# Fitting a minibinder to a HicB family antitoxin

An exposed strand edge needs hydrogen-bond partners, while nonpolar side chains on nearby helices need shelter from water. This site on a bacterial HicB family antitoxin poses both problems to a 92-residue minibinder. All structures and outcomes here come from a structural model and remain untested predictions.

Target sequence: MVERRKPGTRPRGARVSINVRVPLDHHAVYTRHAEELGIPLGSWVALQLADAQNLPVPAYIEEELRRAQARRDAEDSRQELPMPRTA

Starting binder: STTTTKAIVTYILPPEKIEEMREMYREMAAAAPDEDTALIYQATIITITLVGVPVKELGKPYRVREVITITRDEDGDININIDIDSEPIENQ

Co-folded model of the target and the binder:
């Protein structure tokens, strides 16, 4: 039976599901990095895998990164004084 | 029919070899004799990428043991389960 594209859906072939179980202390490291960037953990993991495979960053992650950076910029403007911070 | 392939992959991952080992497994996956072997090597690239984060952060080699289970159903769908057990190598 040949599968055919339906209105409102994408064509599909065989699917691959990948499940990864990591040590708890590794999960904590990943979570901290995701929090520092201000994006969900799953997005951070997808970013690492895309970078390692020289794949483009998915558009939804680029938007998450832009929103996170805007939040940090707004927070810095609220907290920063006119004088630069010194060592 | 449903098939299951299971592999255990064990190695040392020092910070300076992360990219070299990823490239090695990419080449091995491309040259693999069958699809399951290619998937095992690709799963190992995923493991190296994830374990590489704490490896680079601590600057210490890690001992890595991963159990990779590949299940195929009759519809051709593939499930890859990667169970990672990894720890830094302290003063040996």
């Amino acid at each position: 039976m040949v599968e055919r594209r339906k209105p409102g859906t994408r064509p599909r072939g065989a699917r691959v599901s990948i499940n990864v179980r990591v040590p708890l202390d590794h999960h904590a490291v990943y979570t901290r990095h995701a929090e520092e960037l201000g994006i969900p953990l799953g997005s951070w993991v997808a970013l690492q895998l895309a970078d390692a495979q020289n794949l483009p960053v998915p558009a939804y992650i680029e938007e998450e990164l832009r929103r996170a950076q805007a939040r940090r910029d707004a927070e810095d403007s609220r907290q920063e004084l006119p004088m630069p911070r010194t060592a | 029919s449903t098939t299951t392939t299971k592999a255990i992959v064990t190695y040392i991952l020092p910070p300076e070899k992360i990219e070299e080992m990823r490239e090695m497994y990419r080449e091995m996956a491309a040259a693999a004799p069958d699809e399951d072997t290619a998937l095992i090597y690709q799963a190992t690239i995923i493991t190296i990428t994830l374990v590489g984060v704490p490896v680079k952060e601590l600057g210490k080699p890690y001992r890595v043991r991963e159990v990779i289970t590949i299940t195929r159903d009759e519809d051709g769908d593939i499930n890859i389960n990667i169970d990672i057990d990894s720890e830094p190598i302290e003063n040996q």

Each design adds substitutions to the template, the best binder so far, and is compared with it.

## R22K, E57K and N81W

Binder R22 rests against target A52, E57 forms a salt bridge with target R32, and N81 grazes target N19. What do two lysines and a tryptophan do?

Result: The design ranks far lower, and the model cannot place it reliably. Lysine facing R32 could be repulsive, but no substitution can be singled out.

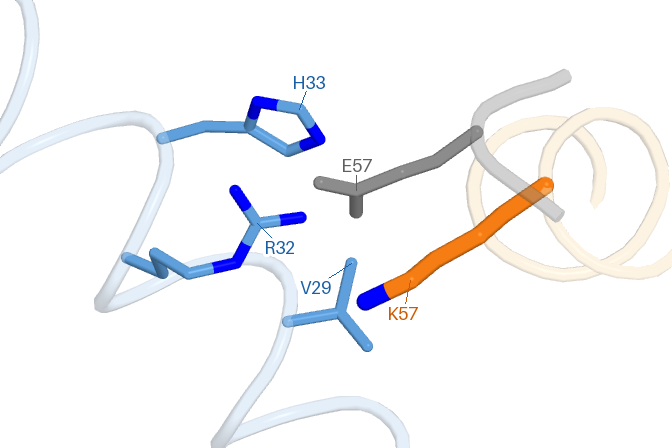
E57K near target V29, R32 and H33, with the old side chain gray, the new one orange and target residues blue. The close-ups each come from a single predicted structure, whose polar contacts are dashed; only those that persist from model to model count as bonds in the text.

## S86T

Binder S86, on the third strand, only brushes target P23 and H26. Does an added methyl group matter?

Result: S86T is predicted to improve binding and enters the template. Threonine sits against both residues and hydrogen-bonds to target H26. Its branching probably fills space and orients the hydroxyl.

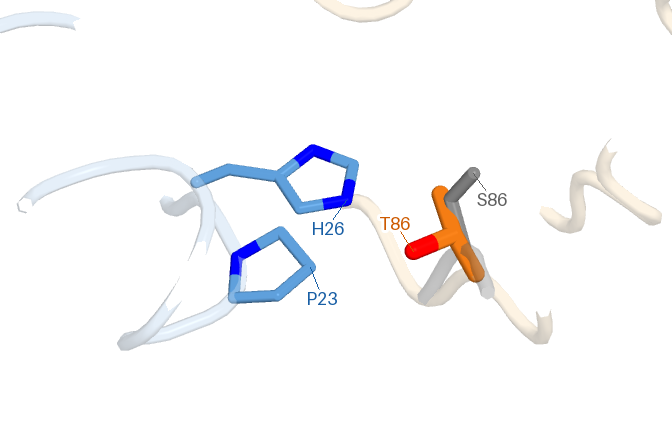
S86T beside target P23 and H26.

## R26W, P54H and I82F

Binder R26 hydrogen-bonds to the target's A52 backbone, P54 touches target H26 and Y30, and I82 pairs with the target strand beside V20. How do aromatic replacements fare?

Result: They come out far behind in the prediction, with no dependable binding arrangement. Crowding is plausible, though its source is unresolved.

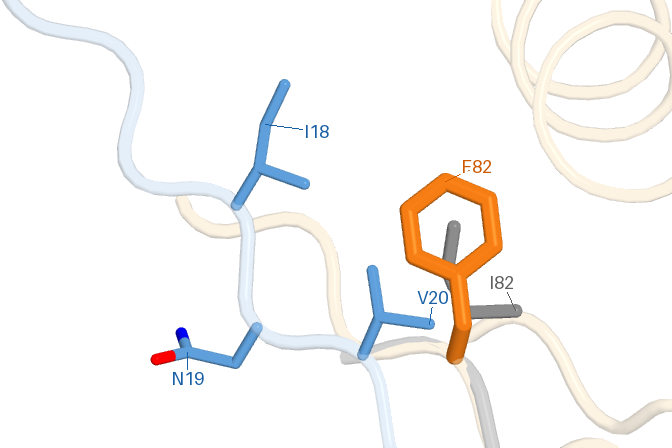
I82F near target I18, N19 and V20.

## R22K, V53Y and I82L

Binder R22 contacts target A52, V53 nestles against target Y30 and W44, and I82 covers target V20. What follows from changing all three?

Result: The design underperforms in silico. Binder L82 preserves strand pairing, but K22 has no steady partner. Binder Y53 leaves target Y30 for H33 and Q48, keeping W44. Contacts shift elsewhere along the second helix, suggesting that tyrosine alters its seating.

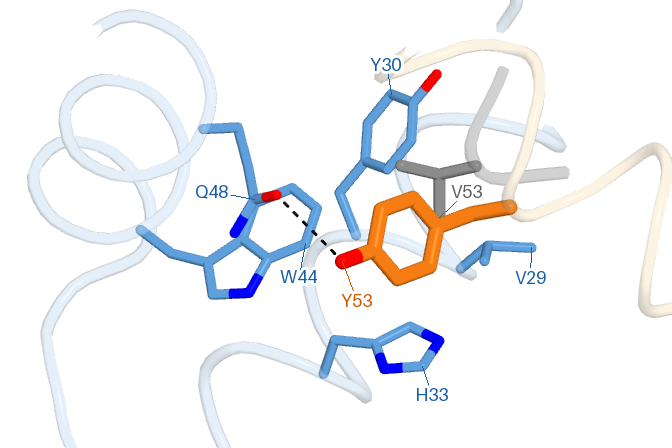
V53Y among target Y30, H33, W44 and Q48.

## L50W, N79S and D83F

Binder L50 makes a backbone hydrogen bond to target Y30, N79 hydrogen-bonds to target S17, and D83 pairs with the charge of target R21. What happens when these change?

Result: The design ranks much lower and yields no trustworthy complex. Tryptophan's bulk or the removal of polar partners could be responsible.

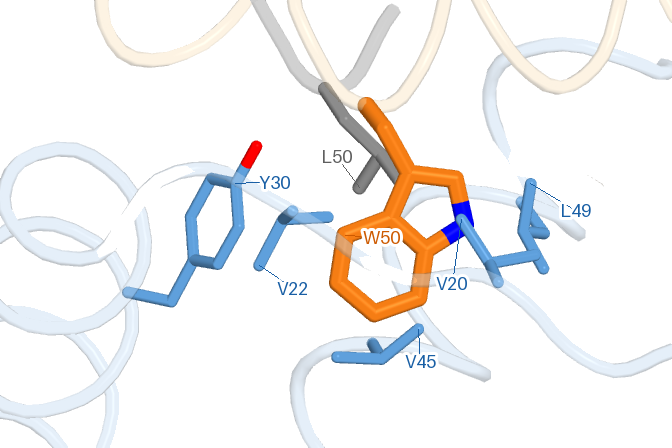
L50W near target V20, V22, Y30 and V45.

## T49V, P54Q and D77N

Binder T49 lies against target Q48, L49 and A52, P54 meets target H26 and Y30, and D77 skims target R15. How does this combination compare?

Result: It outperforms in silico and becomes the template. Binder V49 keeps the same neighbors, Q54 touches target H26, and N77 hydrogen-bonds to the target's R15 backbone. Binder L50 also settles against target Y30. Removing a hydroxyl from nonpolar surroundings may help, as may removing a helical proline, but their effects cannot be separated.

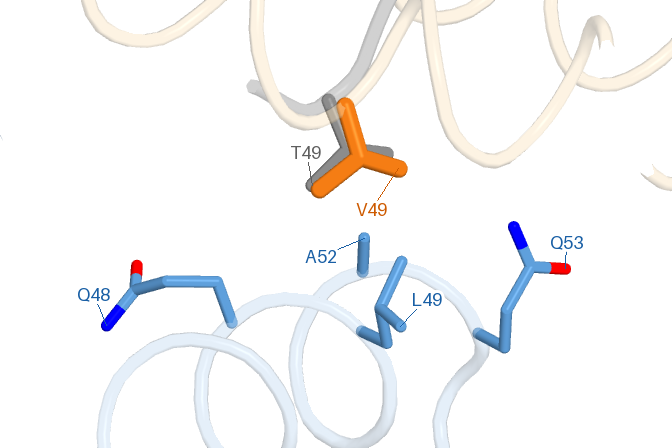
T49V beside target Q48, L49 and A52.

## R26Y, N77L and I78H

Binder R26 now hydrogen-bonds to target Q53, N77 bonds to the target's R15 backbone, and I78 pairs with target R15 and S17 while touching V16. What do these replacements change?

Result: The ranking is about level, so the template stays. Binder Y26 scarcely reaches target Q53, and the bonds to R15 disappear. Binder L77 takes over contact with target V16, perhaps compensating.

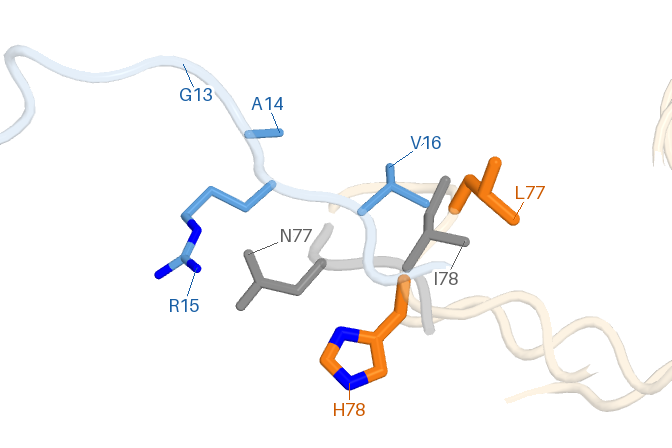
I78H and N77L near target R15 and V16.

## V49T, Q54V and V67E

Binder V49 adjoins target Q48, L49 and A52, Q54 touches target H26, and V67 has no regular partner. How does redistributing polarity play out?

Result: The prediction is essentially unchanged, and nothing carries forward. Binder T49 keeps those neighbors, E67 stays clear, and V54 reaches target H26, V29 and Y30. A gain at 54 might offset a cost at 49.

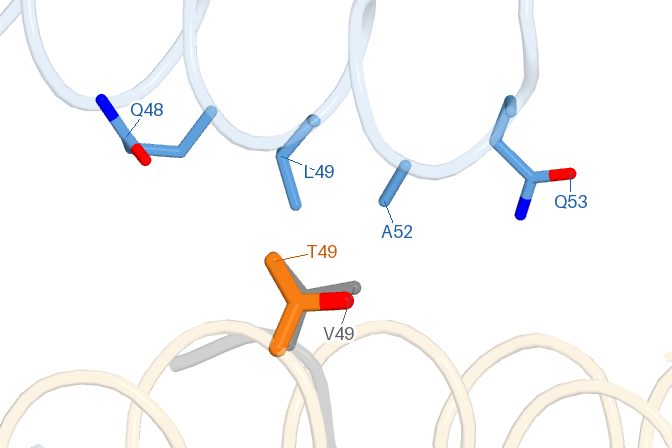
V49T beside target Q48, L49 and A52.

## D75E, N79R and T86Q

Binder D75 grazes target A14, while N79 and T86 hydrogen-bond to target S17 and H26, respectively. What is the effect of longer side chains?

Result: They are predicted to impair binding severely, leaving no credible placement. The added length may disrupt short-range hydrogen bonds.

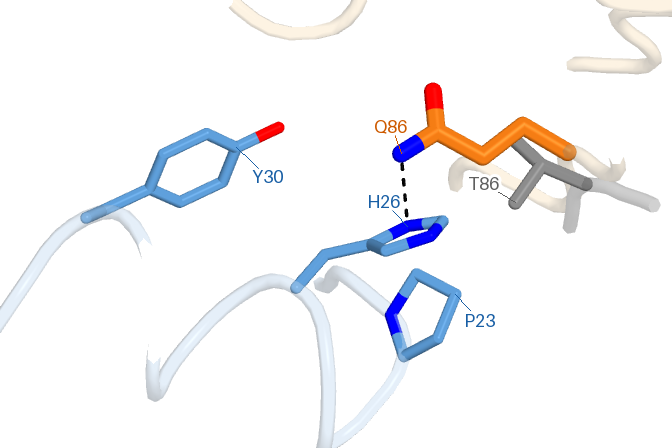
T86Q near target P23, H26 and Y30.

## R22I, Q54V and T71I

Binder R22 touches target A52 and bonds to its backbone, Q54 meets target H26, and T71 has no steady partner. How do nonpolar replacements perform?

Result: They come out ahead in the prediction and join the template. Binder V54 covers target H26, V29 and Y30, whereas I22 only brushes the target and I71 stays clear. Valine's packing is a plausible contributor, although its earlier appearance brought no net gain, and the isoleucines might help the binder's own fold.

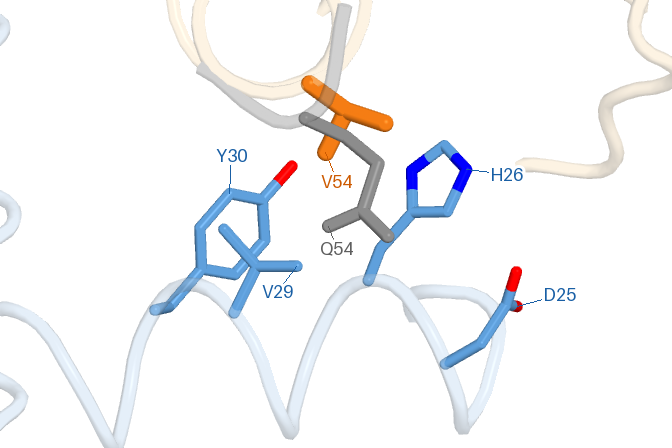
Q54V beside target H26, V29 and Y30.

## I45M, E74D and I78R

Binder I45 skims target Q53, E74 has no lasting contact, and I78 pairs with the target strand beside V16. Do these substitutions shift the balance?

Result: The design ranks about even and is not retained. Binder M45 leans on target Q53, which loses its bond to binder R26, while D74 stays clear. Binder R78 preserves pairing and contact with target V16, probably because backbone bonds and a hydrocarbon stem suffice.

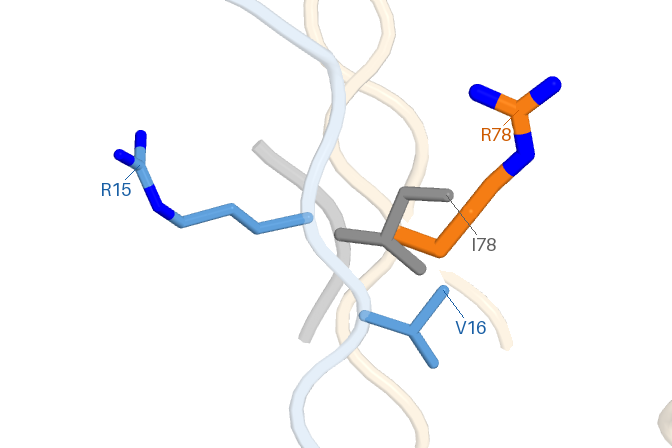
I78R beside target R15 and V16.

## T3E, I22A and E57K

Binder T3 makes no steady contact, I22 brushes target A52 and Q53, and E57 bonds with target R32 and H33. Where does this set rank?

Result: It ranks lower. Neither binder E3 nor A22 engages the target, and K57 trades its polar bonds for contact with target V29. Charge reversal is the likeliest cause, consistent with the earlier E57K design.

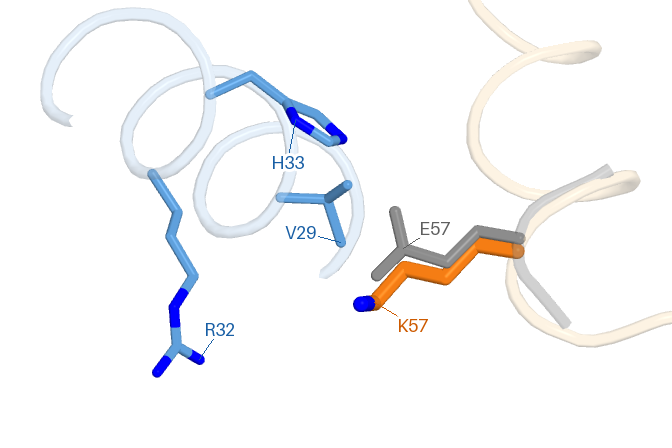
E57K near target V29, R32 and H33.

## R26H, V53W and D83Q

Binder R26 hydrogen-bonds to target Q53, V53 contacts target Y30 and W44, and D83 forms a salt bridge with target R21. What do two rings and an amide offer?

Result: The design comes out behind in the prediction. Binder H26 hardly reaches target Q53, and Q83 touches target R21 without charge pairing. Binder W53, like tyrosine, leaves target Y30 for H33 and Q48. Any of these changes could contribute.

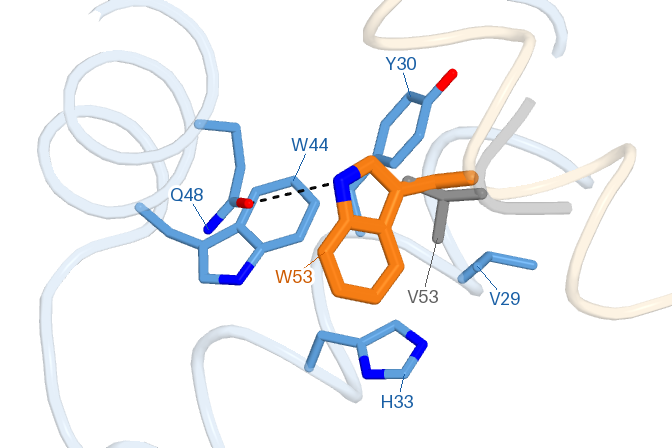
V53W among target Y30, H33, W44 and Q48.

## L50F

Binder L50 fits against target Y30 and V45, with a backbone hydrogen bond to Y30. How does phenylalanine compare?

Result: This lone substitution is predicted to impair binding, although it keeps those contacts and adds target V20 and V22. The contacts do not explain the decline, but a rigid ring may strain a pocket sized for leucine.

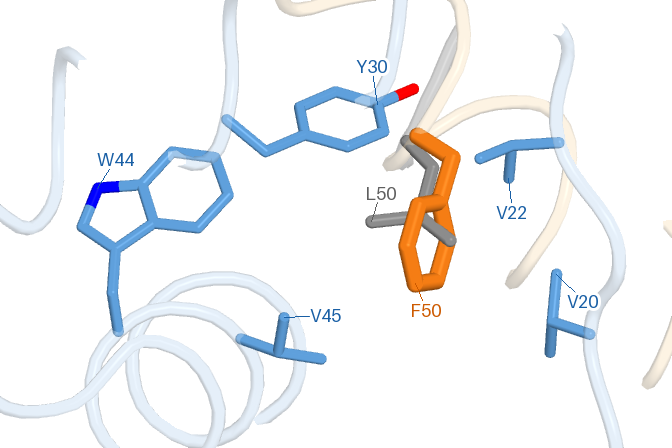
L50F among target V20, V22, Y30 and V45.

## Y62N, D75G and I82V

Binder Y62 touches target H26, D75 grazes target P11 and A14, and I82 covers target V20. What do smaller residues do?

Result: The design holds roughly level in silico, leaving the template unchanged. Binder N62 and G75 lose contact, suggesting peripheral roles. Binder V82, still branched and well suited to a strand, keeps its pairing and its contact with target V20.

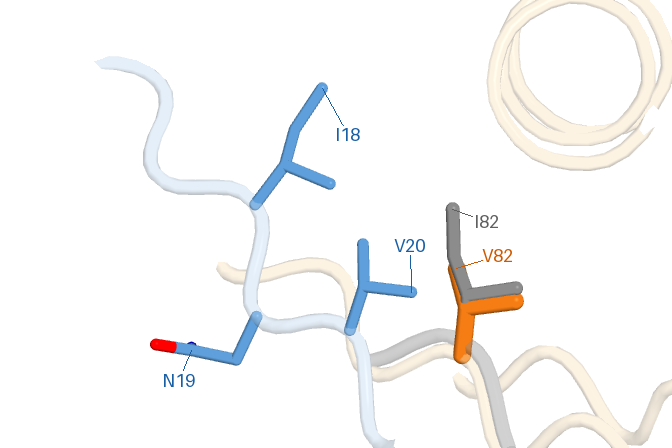
I82V near target I18, N19 and V20.

## I46L, V53L and R72M

Binder I46 contacts target I18 and L49, V53 meets target Y30 and W44, and R72 has no steady partner. How much does side-chain shape matter?

Result: The design underperforms by a wide margin in silico. Binder L46 loses target I18, L53 exchanges target Y30 for Q48, and M72 stays clear. Binder V49 also loses target L49. Leucine's more distant branching may unsettle the helix's fit.

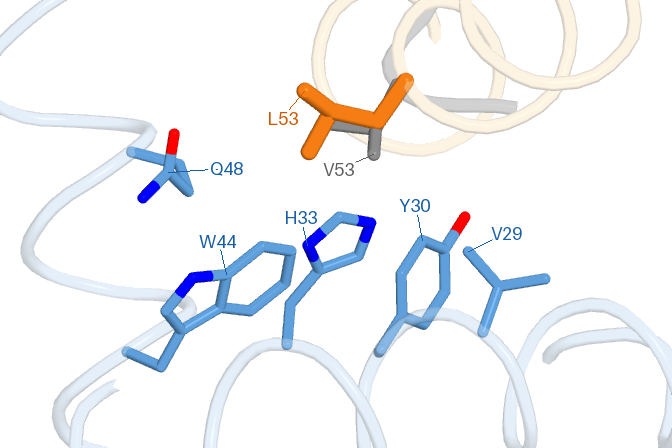
V53L among target Y30, W44 and Q48.

## N77S, I78W and D83Y

Binder N77 bonds to the target's R15 backbone, I78 pairs with the target strand beside V16, and D83 attracts target R21. How does this revised strand fare?

Result: It ranks lower. Binder S77 and W78 preserve the hydrogen bonds, but Y83 forfeits the salt bridge and I80 loses target I18. The missing charge is a reasonable suspect, since every design replacing D83 falls behind.

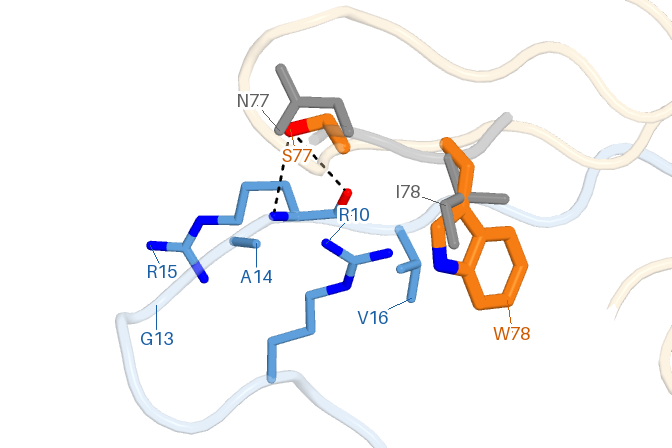
I78W and N77S near target R15 and V16.

## The resulting binder

The best design carries R22I, T49V, P54V, T71I, D77N and S86T. It ranks far above the start, with a confidently predicted interface.

Final binder: STTTTKAIVTYILPPEKIEEMIEMYREMAAAAPDEDTALIYQATIITIVLVGVVVKELGKPYRVREVITIIRDEDGNININIDIDTEPIENQ

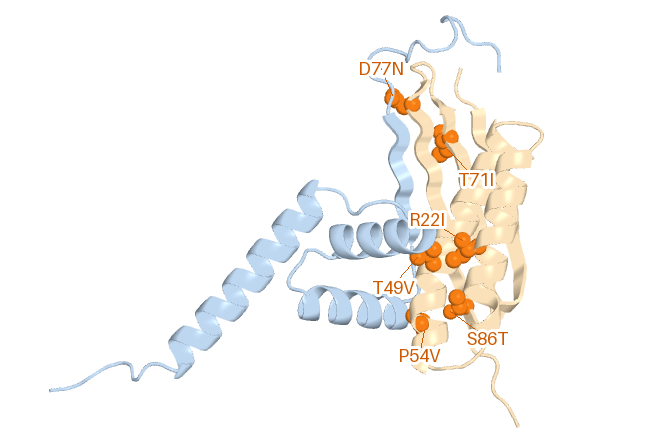
The final complex, with the target pale blue, the binder pale orange and side chains differing from the start as orange spheres.

## What this target wants

The predictions favor a binder strand whose positions 78, 80, 82 and 84 pair with the target backbone from R15 to R21. Branched nonpolar side chains suit this row, though 78 tolerates polar ones. The favored polar partners are binder N79 for target S17, D83 for target R21, and T86 for target H26.

On the second helix, the model prefers compact aliphatic residues: binder I46, V49, L50, V53 and V54, against a target surface including I18, Y30, W44, V45 and L49. Binder E57 complements target R32.

The predictions argue against aromatics at 50, enlarging 53, and removing the negative charge at 57 or 83. Only S86T and L50F were tested alone, so the other preferences are inferred from combinations.